The starting design was a nanobody (VHH) of 123 residues, modelled against a four helix bundle protein from an unclassified Chloroflexota bacterium.

Target sequence: MGQALAPPQKAIHSYEDIEAFQRAMTLLKPIHELALSLPDYERFDLASQMRRACKSIPANIAEGYGKKRSAKDFRSYLANALGSTNELLVHLQIAQSLGYIKVEESETLIDDYRIVGKQLTRLMERWR

Starting nanobody: QVQLQESGGGLVQAGSSLRLACAATGSISSIFYMGWYRQAPGKQRGMVAIIFSWGRTKYADSVKGRFTISRDNAKNTVYLQMNSLKPEDTATYYCHANAFGSDGGSGRLQDYWGQGTQVTVSS

This is the structural model for those sequences.
Amino acid sequence: MGQALAPPQKAIHSYEDIEAFQRAMTLLKPIHELALSLPDYERFDLASQMRRACKSIPANIAEGYGKKRSAKDFRSYLANALGSTNELLVHLQIAQSLGYIKVEESETLIDDYRIVGKQLTRLMERWR
Amino acid sequence: QVQLQESGGGLVQAGSSLRLACAATGSISSIFYMGWYRQAPGKQRGMVAIIFSWGRTKYADSVKGRFTISRDNAKNTVYLQMNSLKPEDTATYYCHANAFGSDGGSGRLQDYWGQGTQVTVSS
């Protein structure tokens, strides 16, 4: 017997069906472009950290999906993806605070990564 | 160099529609966002609508529900569909792009502006 029936959710047959994965993948190019626009002295520092963090998000989702028979293991990888999402949000805020990028360049990306974070949290809650 | 050419402005009556177009030409390698700003006499230039390379859009509160921005990636062209025009929409409309030029590949994102097109809405 279940709780009141929630609206149907989209079936997940592959990690590519996961909304957080799909959104994180669409944001890879704009993050790499923004990282490229940082000063040269950040190429192997802040810019490198931005590039690494944005790639880590979909990678952890996919790796966790491969271990989804264990809810604990899947949720652990989703938590890692969420951690990378928060790390990237901070990198964007740092780049803005240091004057490397404008609010208009960062604000909408920040909003989109907050959505990724919410999607990851909802997936973790649902995968018990 | 990057050039932005606006078109589609004009004089119309209140309640009418207009469609502005802006084509980006020249040495442009990628566009981070494009959009429209406007400036009425005696006022500061303000954002009207922006479309980002990943499809997200933003609008000024005064135009939400009446204006729609869209992009044709094949032509590097952005459009502003302006419906239900009001006399308060009268302004010079400037196309704007935040983009990389293709003259070095590793430069910073730069801001490019068009010459502007006049939109006049009579009551």

Residues are numbered sequentially along each chain, without an antibody numbering scheme. All structures and effects described here were computed from predicted complexes and their interfaces, not measured.

The nanobody lay across two helical stretches of the target, L27 to S37 and E104 to D112. From CDR1, F32 packed against target P30, E33, L34 and E105, Y33 rested on E104 and E105, and S30 hydrogen-bonded to E33. From CDR2, F52 and W54 covered target T108, with W54 also reaching L27, P30 and L109, while R56 and K58 formed salt bridges with target D112 and E107. In CDR3, N98 hydrogen-bonded to target E105, F100 and L109 packed around target S37, and the nanobody's D111 paired with target K102.

Each variant was compared with the parent sequence, meaning the best design up to that point.

G107P, in CDR3, ranked higher than the starting design. The glycine had only grazed target L36 and S37, whereas the proline ring packed against L36. Proline offers a small nonpolar surface and restricts the backbone, so it may have both covered the leucine and steadied this glycine-rich loop. The mutation joined the parent sequence.

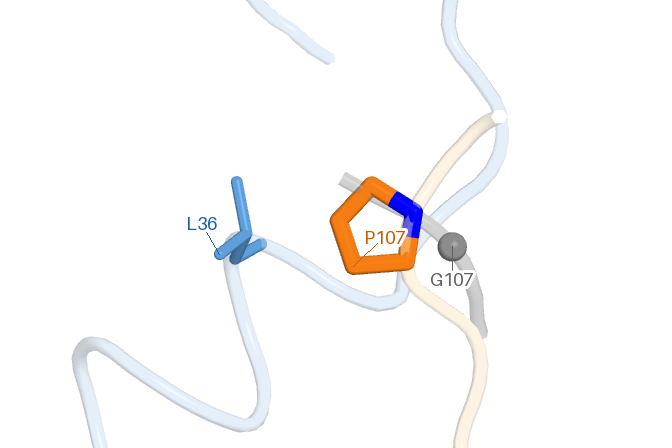
G107P beside target L36, with the old side chain in gray, the new one in orange and target residues in blue. Each close-up shows one of several predicted models, with close polar atoms joined by dashes; the discussion ignores those that don't recur across predictions.

N98H, also in CDR3, left the ranking about where it was. Histidine kept the asparagine's hydrogen bond and packing with target E105 and added packing on K102. Elsewhere, nanobody F52 gained contact with target E104, while nanobody L109 lost contact with E105. These changes may have offset each other, and N98 stayed.

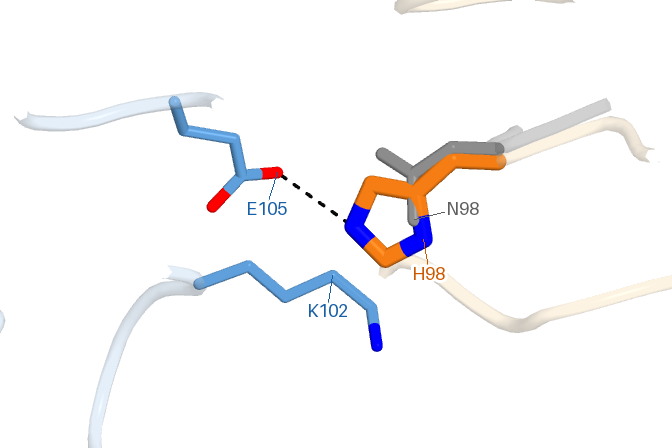
N98H with target K102 and E105.

The predicted effect of G105L in CDR3 was neutral. Neither glycine nor leucine made steady contact with the target, so the added hydrophobic side chain apparently had nothing to pack against. It was not kept.

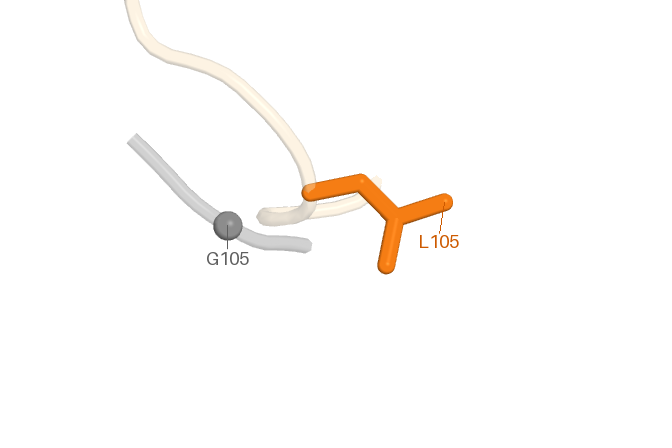
G105L, with no target residue near enough to be drawn.

Y33S, in CDR1, outperformed the parent sequence in silico. The tyrosine had packed on target E104, and the serine made no steady contact. Its neighbors, however, gained: nanobody I50 now packed on E104, and F52 on E104 and E105, although nanobody L109 lost its contact with E105. Removing the bulky ring plausibly let CDR2 settle closer to the helix, showing how a residue can touch the target and still obstruct a better fit. Y33S was carried forward with G107P.

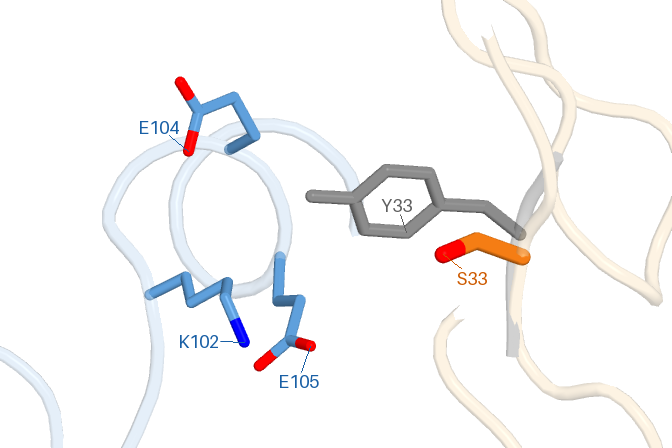
Y33S with target K102, E104 and E105.

K58L, in CDR2, ranked level with the parent sequence. Leucine preserved the lysine's packing on target E104 but gave up its salt bridge with E107. That charge pair therefore seemed to contribute little, as is common when water competes for both partners. With nothing gained, K58 remained.

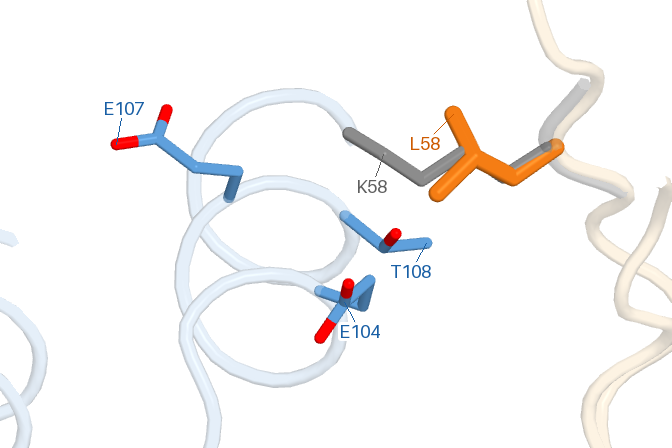
K58L with target E104, E107 and T108.

For P107S, the predicted effect was negative. Serine merely brushed target L36 and S37, much as the original glycine had, and nanobody N98 lost its hydrogen bond to target E105. This supported the idea that proline supplied both local packing and a useful loop shape, and it was retained.

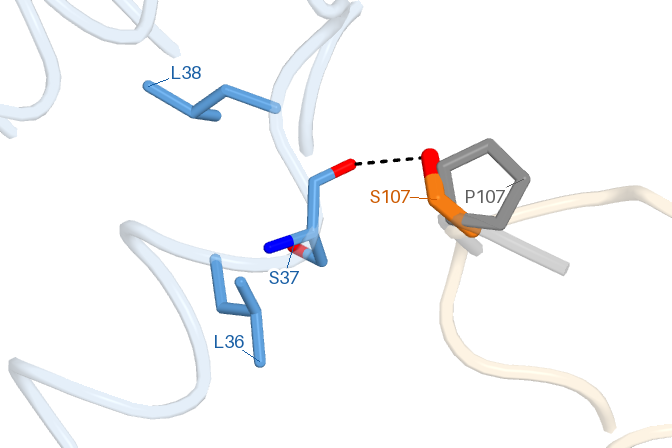
P107S with target L36, S37 and L38, the old binder laid onto the new pose.

R108E, in CDR3, ranked far lower. The arginine had packed on target S37 and hydrogen-bonded to its backbone. With glutamate, the complex could not be modelled with confidence, leaving no new contacts to interpret. Glutamate cannot donate a hydrogen bond to a backbone carbonyl, and its charge probably suited this acidic surface poorly. R108 stayed.

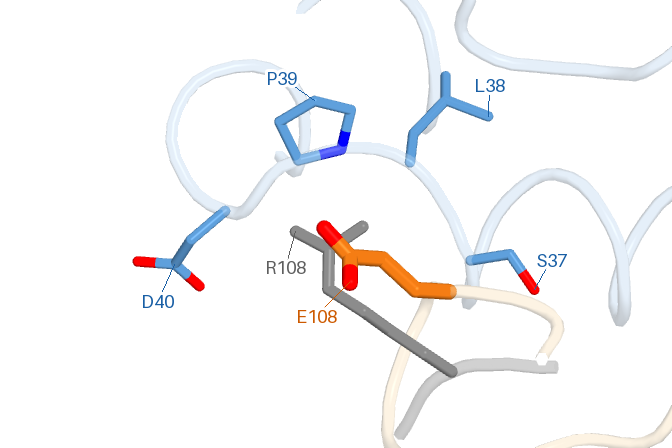
R108E laid onto the earlier design's pose, with target S37, L38, P39 and D40.

S53R, in CDR2, underperformed by a wide margin and was dropped. The serine had only a marginal contact with target E33, and the variant had no reliable placement on the target. An arginine near a glutamate might look promising, but it may have been too large here or disturbed the loop between F52 and W54. The contacts alone did not explain the loss.

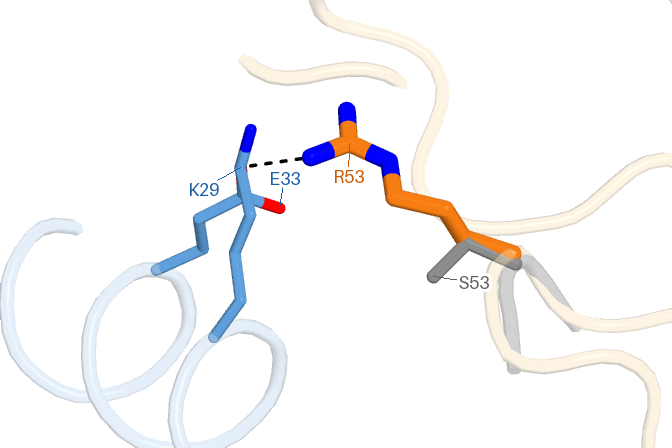
S53R with target K29 and E33.

The predicted effect of F32M in CDR1 was strongly negative. Phenylalanine had bridged the two helices through target P30, E33, L34 and E105, and methionine yielded no trustworthy complex. Hydrophobicity alone was apparently insufficient, since a flexible chain cannot reproduce a broad, rigid ring. F32 was kept.

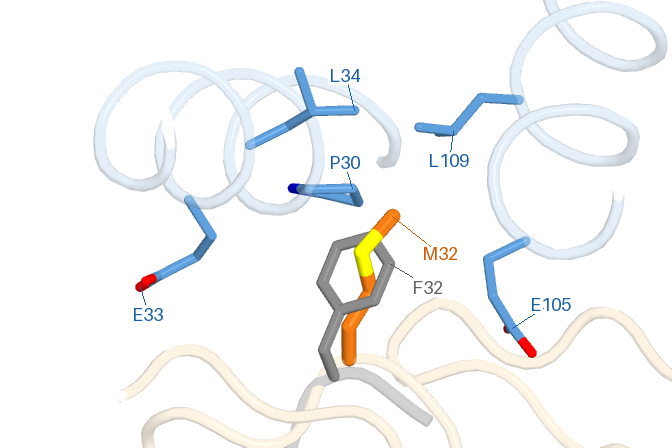
F32M with target P30, E33, L34, E105 and L109.

L109I, in the nanobody's CDR3, fell far below the parent sequence. The leucine had packed on target S37, while the isoleucine variant could not be positioned confidently. The two residues are isomers, but isoleucine branches right next to the backbone, which may have crowded the loop. That modest contact did not itself account for so large a drop, and the mutation was discarded.

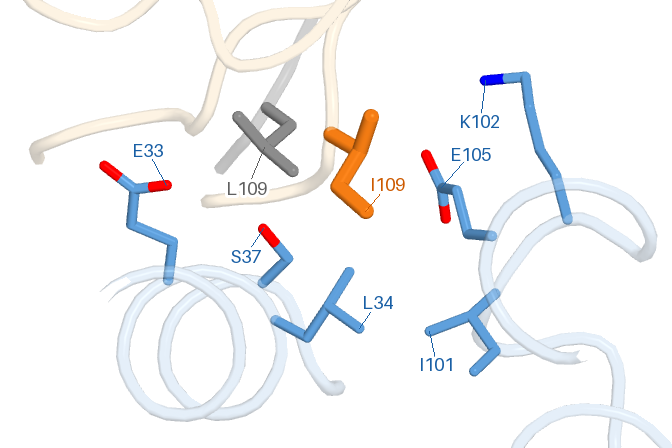
L109I laid onto the earlier design's pose, with target E33, L34, S37, I101, K102 and E105.

F32H also ranked much lower and was not adopted. No dependable binding arrangement replaced the one in which phenylalanine lay on target P30, E33, L34 and E105. Histidine retains a flat ring, but a smaller and more polar one, presumably a poor cover for the nonpolar P30 and L34.

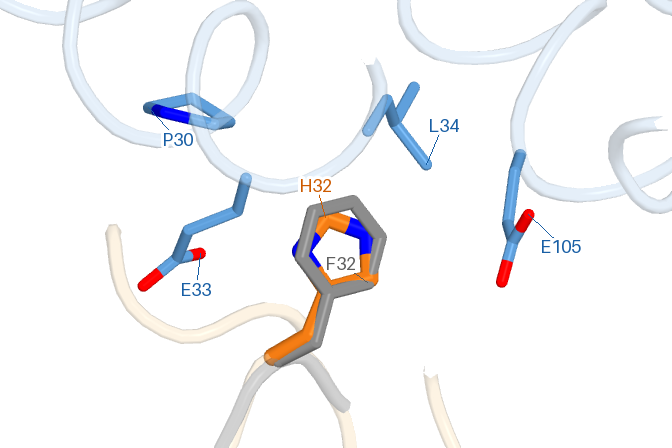
F32H laid onto the earlier design's pose, with target P30, E33, L34 and E105.

N98D underperformed severely in silico, so asparagine remained. It had been hydrogen-bonded to target E105, and the aspartate variant's orientation was left uncertain. Aspartate has almost the same shape, but replaces a hydrogen bond donor with a negative charge, which would be expected to repel the glutamate.

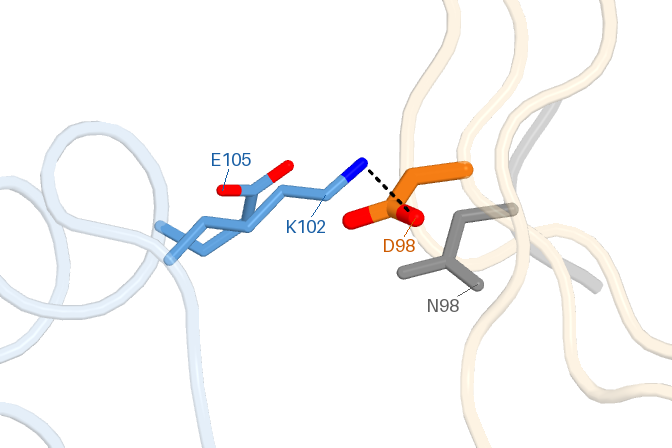
N98D with target K102 and E105.

R56Y, in CDR2, had a large negative predicted effect. In the parent sequence, the arginine packed on target T108 and formed salt bridges with target D111 and D112. Tyrosine gave no convincing complex, probably because a neutral ring could not complement the neighboring aspartates. Unlike the charge at position 58, this one appeared important, and R56 was retained.

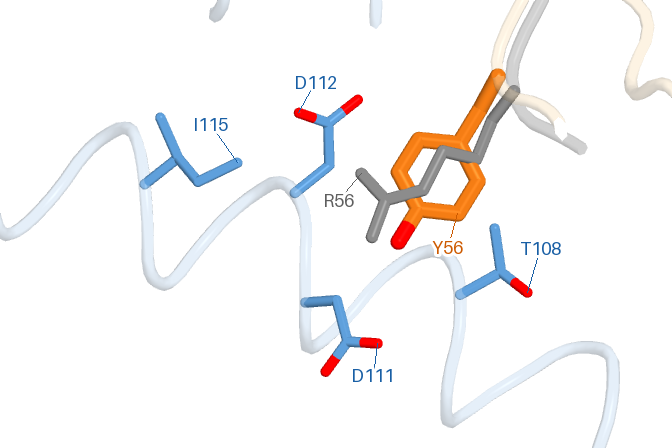
R56Y with target T108, D111, D112 and I115.

With F32T, the design ranked far lower and could not be reliably placed. Threonine is small and polar, and likely left much of the space between target P30, E33, L34 and E105 unfilled. Together with methionine and histidine, it suggested that this site needed a large, flat, nonpolar side chain. The phenylalanine stayed.

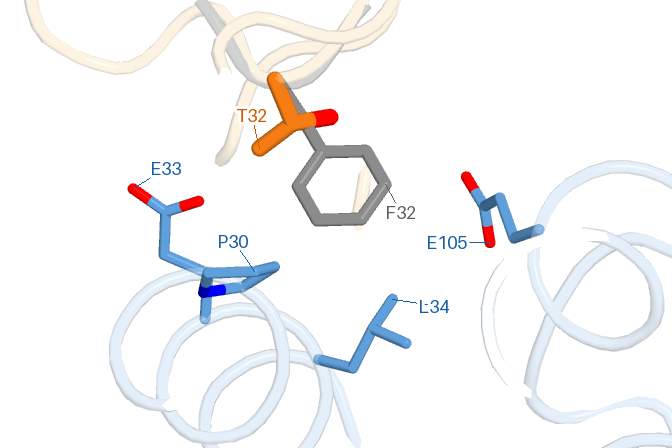
F32T laid onto the earlier design's pose, with target P30, E33, L34 and E105.

P107I fell well short of the parent sequence in silico. Proline had packed on target L36, and isoleucine produced no credible binding geometry despite offering more nonpolar surface. Since glycine, serine and isoleucine all trailed proline, its compact ring and backbone constraint probably mattered more than hydrophobicity. P107 remained.

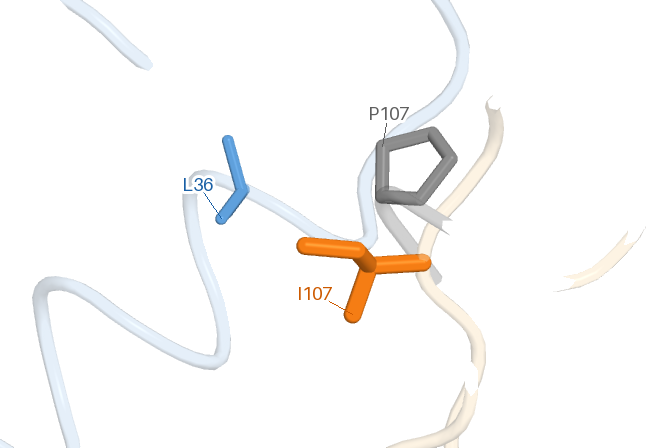
P107I with target L36.

Nanobody L109R ranked higher. Arginine kept the leucine's packing on target S37, added a hydrogen bond to it and formed a salt bridge with target E105. In exchange, nanobody N98 lost its hydrogen bond to E105, P107 its packing on L36, and R108 its hydrogen bond to the S37 backbone. The new polar contacts apparently outweighed these losses. Like leucine and unlike isoleucine, arginine is unbranched next to the backbone, which may have helped it fit. L109R entered the parent sequence.

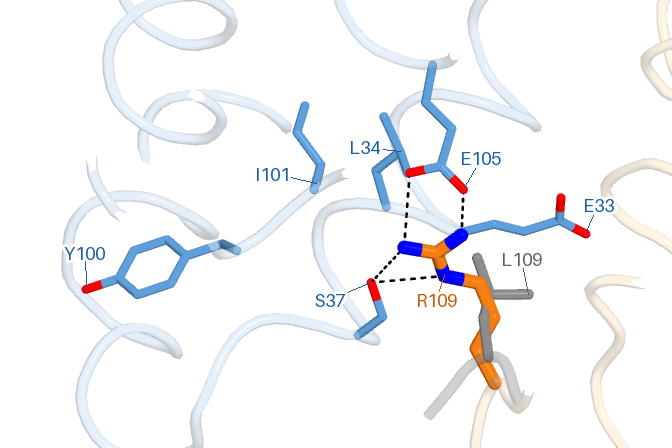
L109R with target E33, L34, S37, Y100, I101 and E105.

N98H, tested on this new parent sequence, ranked lower and was left out. The asparagine now only skimmed target K102 and E105, and histidine restored a hydrogen bond to E105, so the contacts did not explain the decline. The larger ring may have competed with nanobody R109 around that glutamate. A mutation that had been neutral in one background was unfavorable in another.

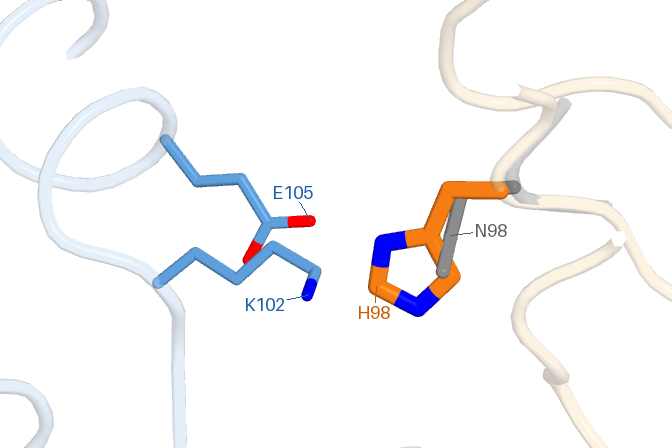
N98H with target K102 and E105.

The best design overall was Y33S+G107P+L109R. It ranked far higher than the starting nanobody, and its interface was predicted with moderate confidence.

Final nanobody: QVQLQESGGGLVQAGSSLRLACAATGSISSIFSMGWYRQAPGKQRGMVAIIFSWGRTKYADSVKGRFTISRDNAKNTVYLQMNSLKPEDTATYYCHANAFGSDGGSPRRQDYWGQGTQVTVSS

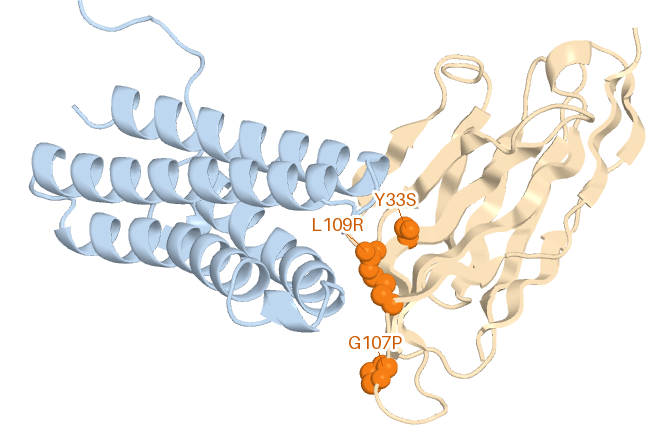
The final complex, with the target in pale blue, the nanobody in pale orange and the side chains that differ from the start as orange spheres.

Against this target, the predictions favored an aromatic center with well-placed positive charges around it. Nanobody position 32 needed phenylalanine over target P30 and L34. F52, W54 and F100 supplied further packing, though they were never varied. Arginine was preferred at nanobody position 56 for target D111 and D112, at 109 for target S37 and E105, and at 108 beside S37. A small residue at nanobody position 33 appeared to let I50 and F52 reach target E104, while proline suited position 107 and neutral asparagine suited 98.

The predictions argued against acidic residues at nanobody positions 98 and 108, isoleucine at 107 or 109, and arginine at 53, where a nearby target glutamate was not enough to make a positive charge useful. Leucine at 58 or 105 brought no predicted benefit.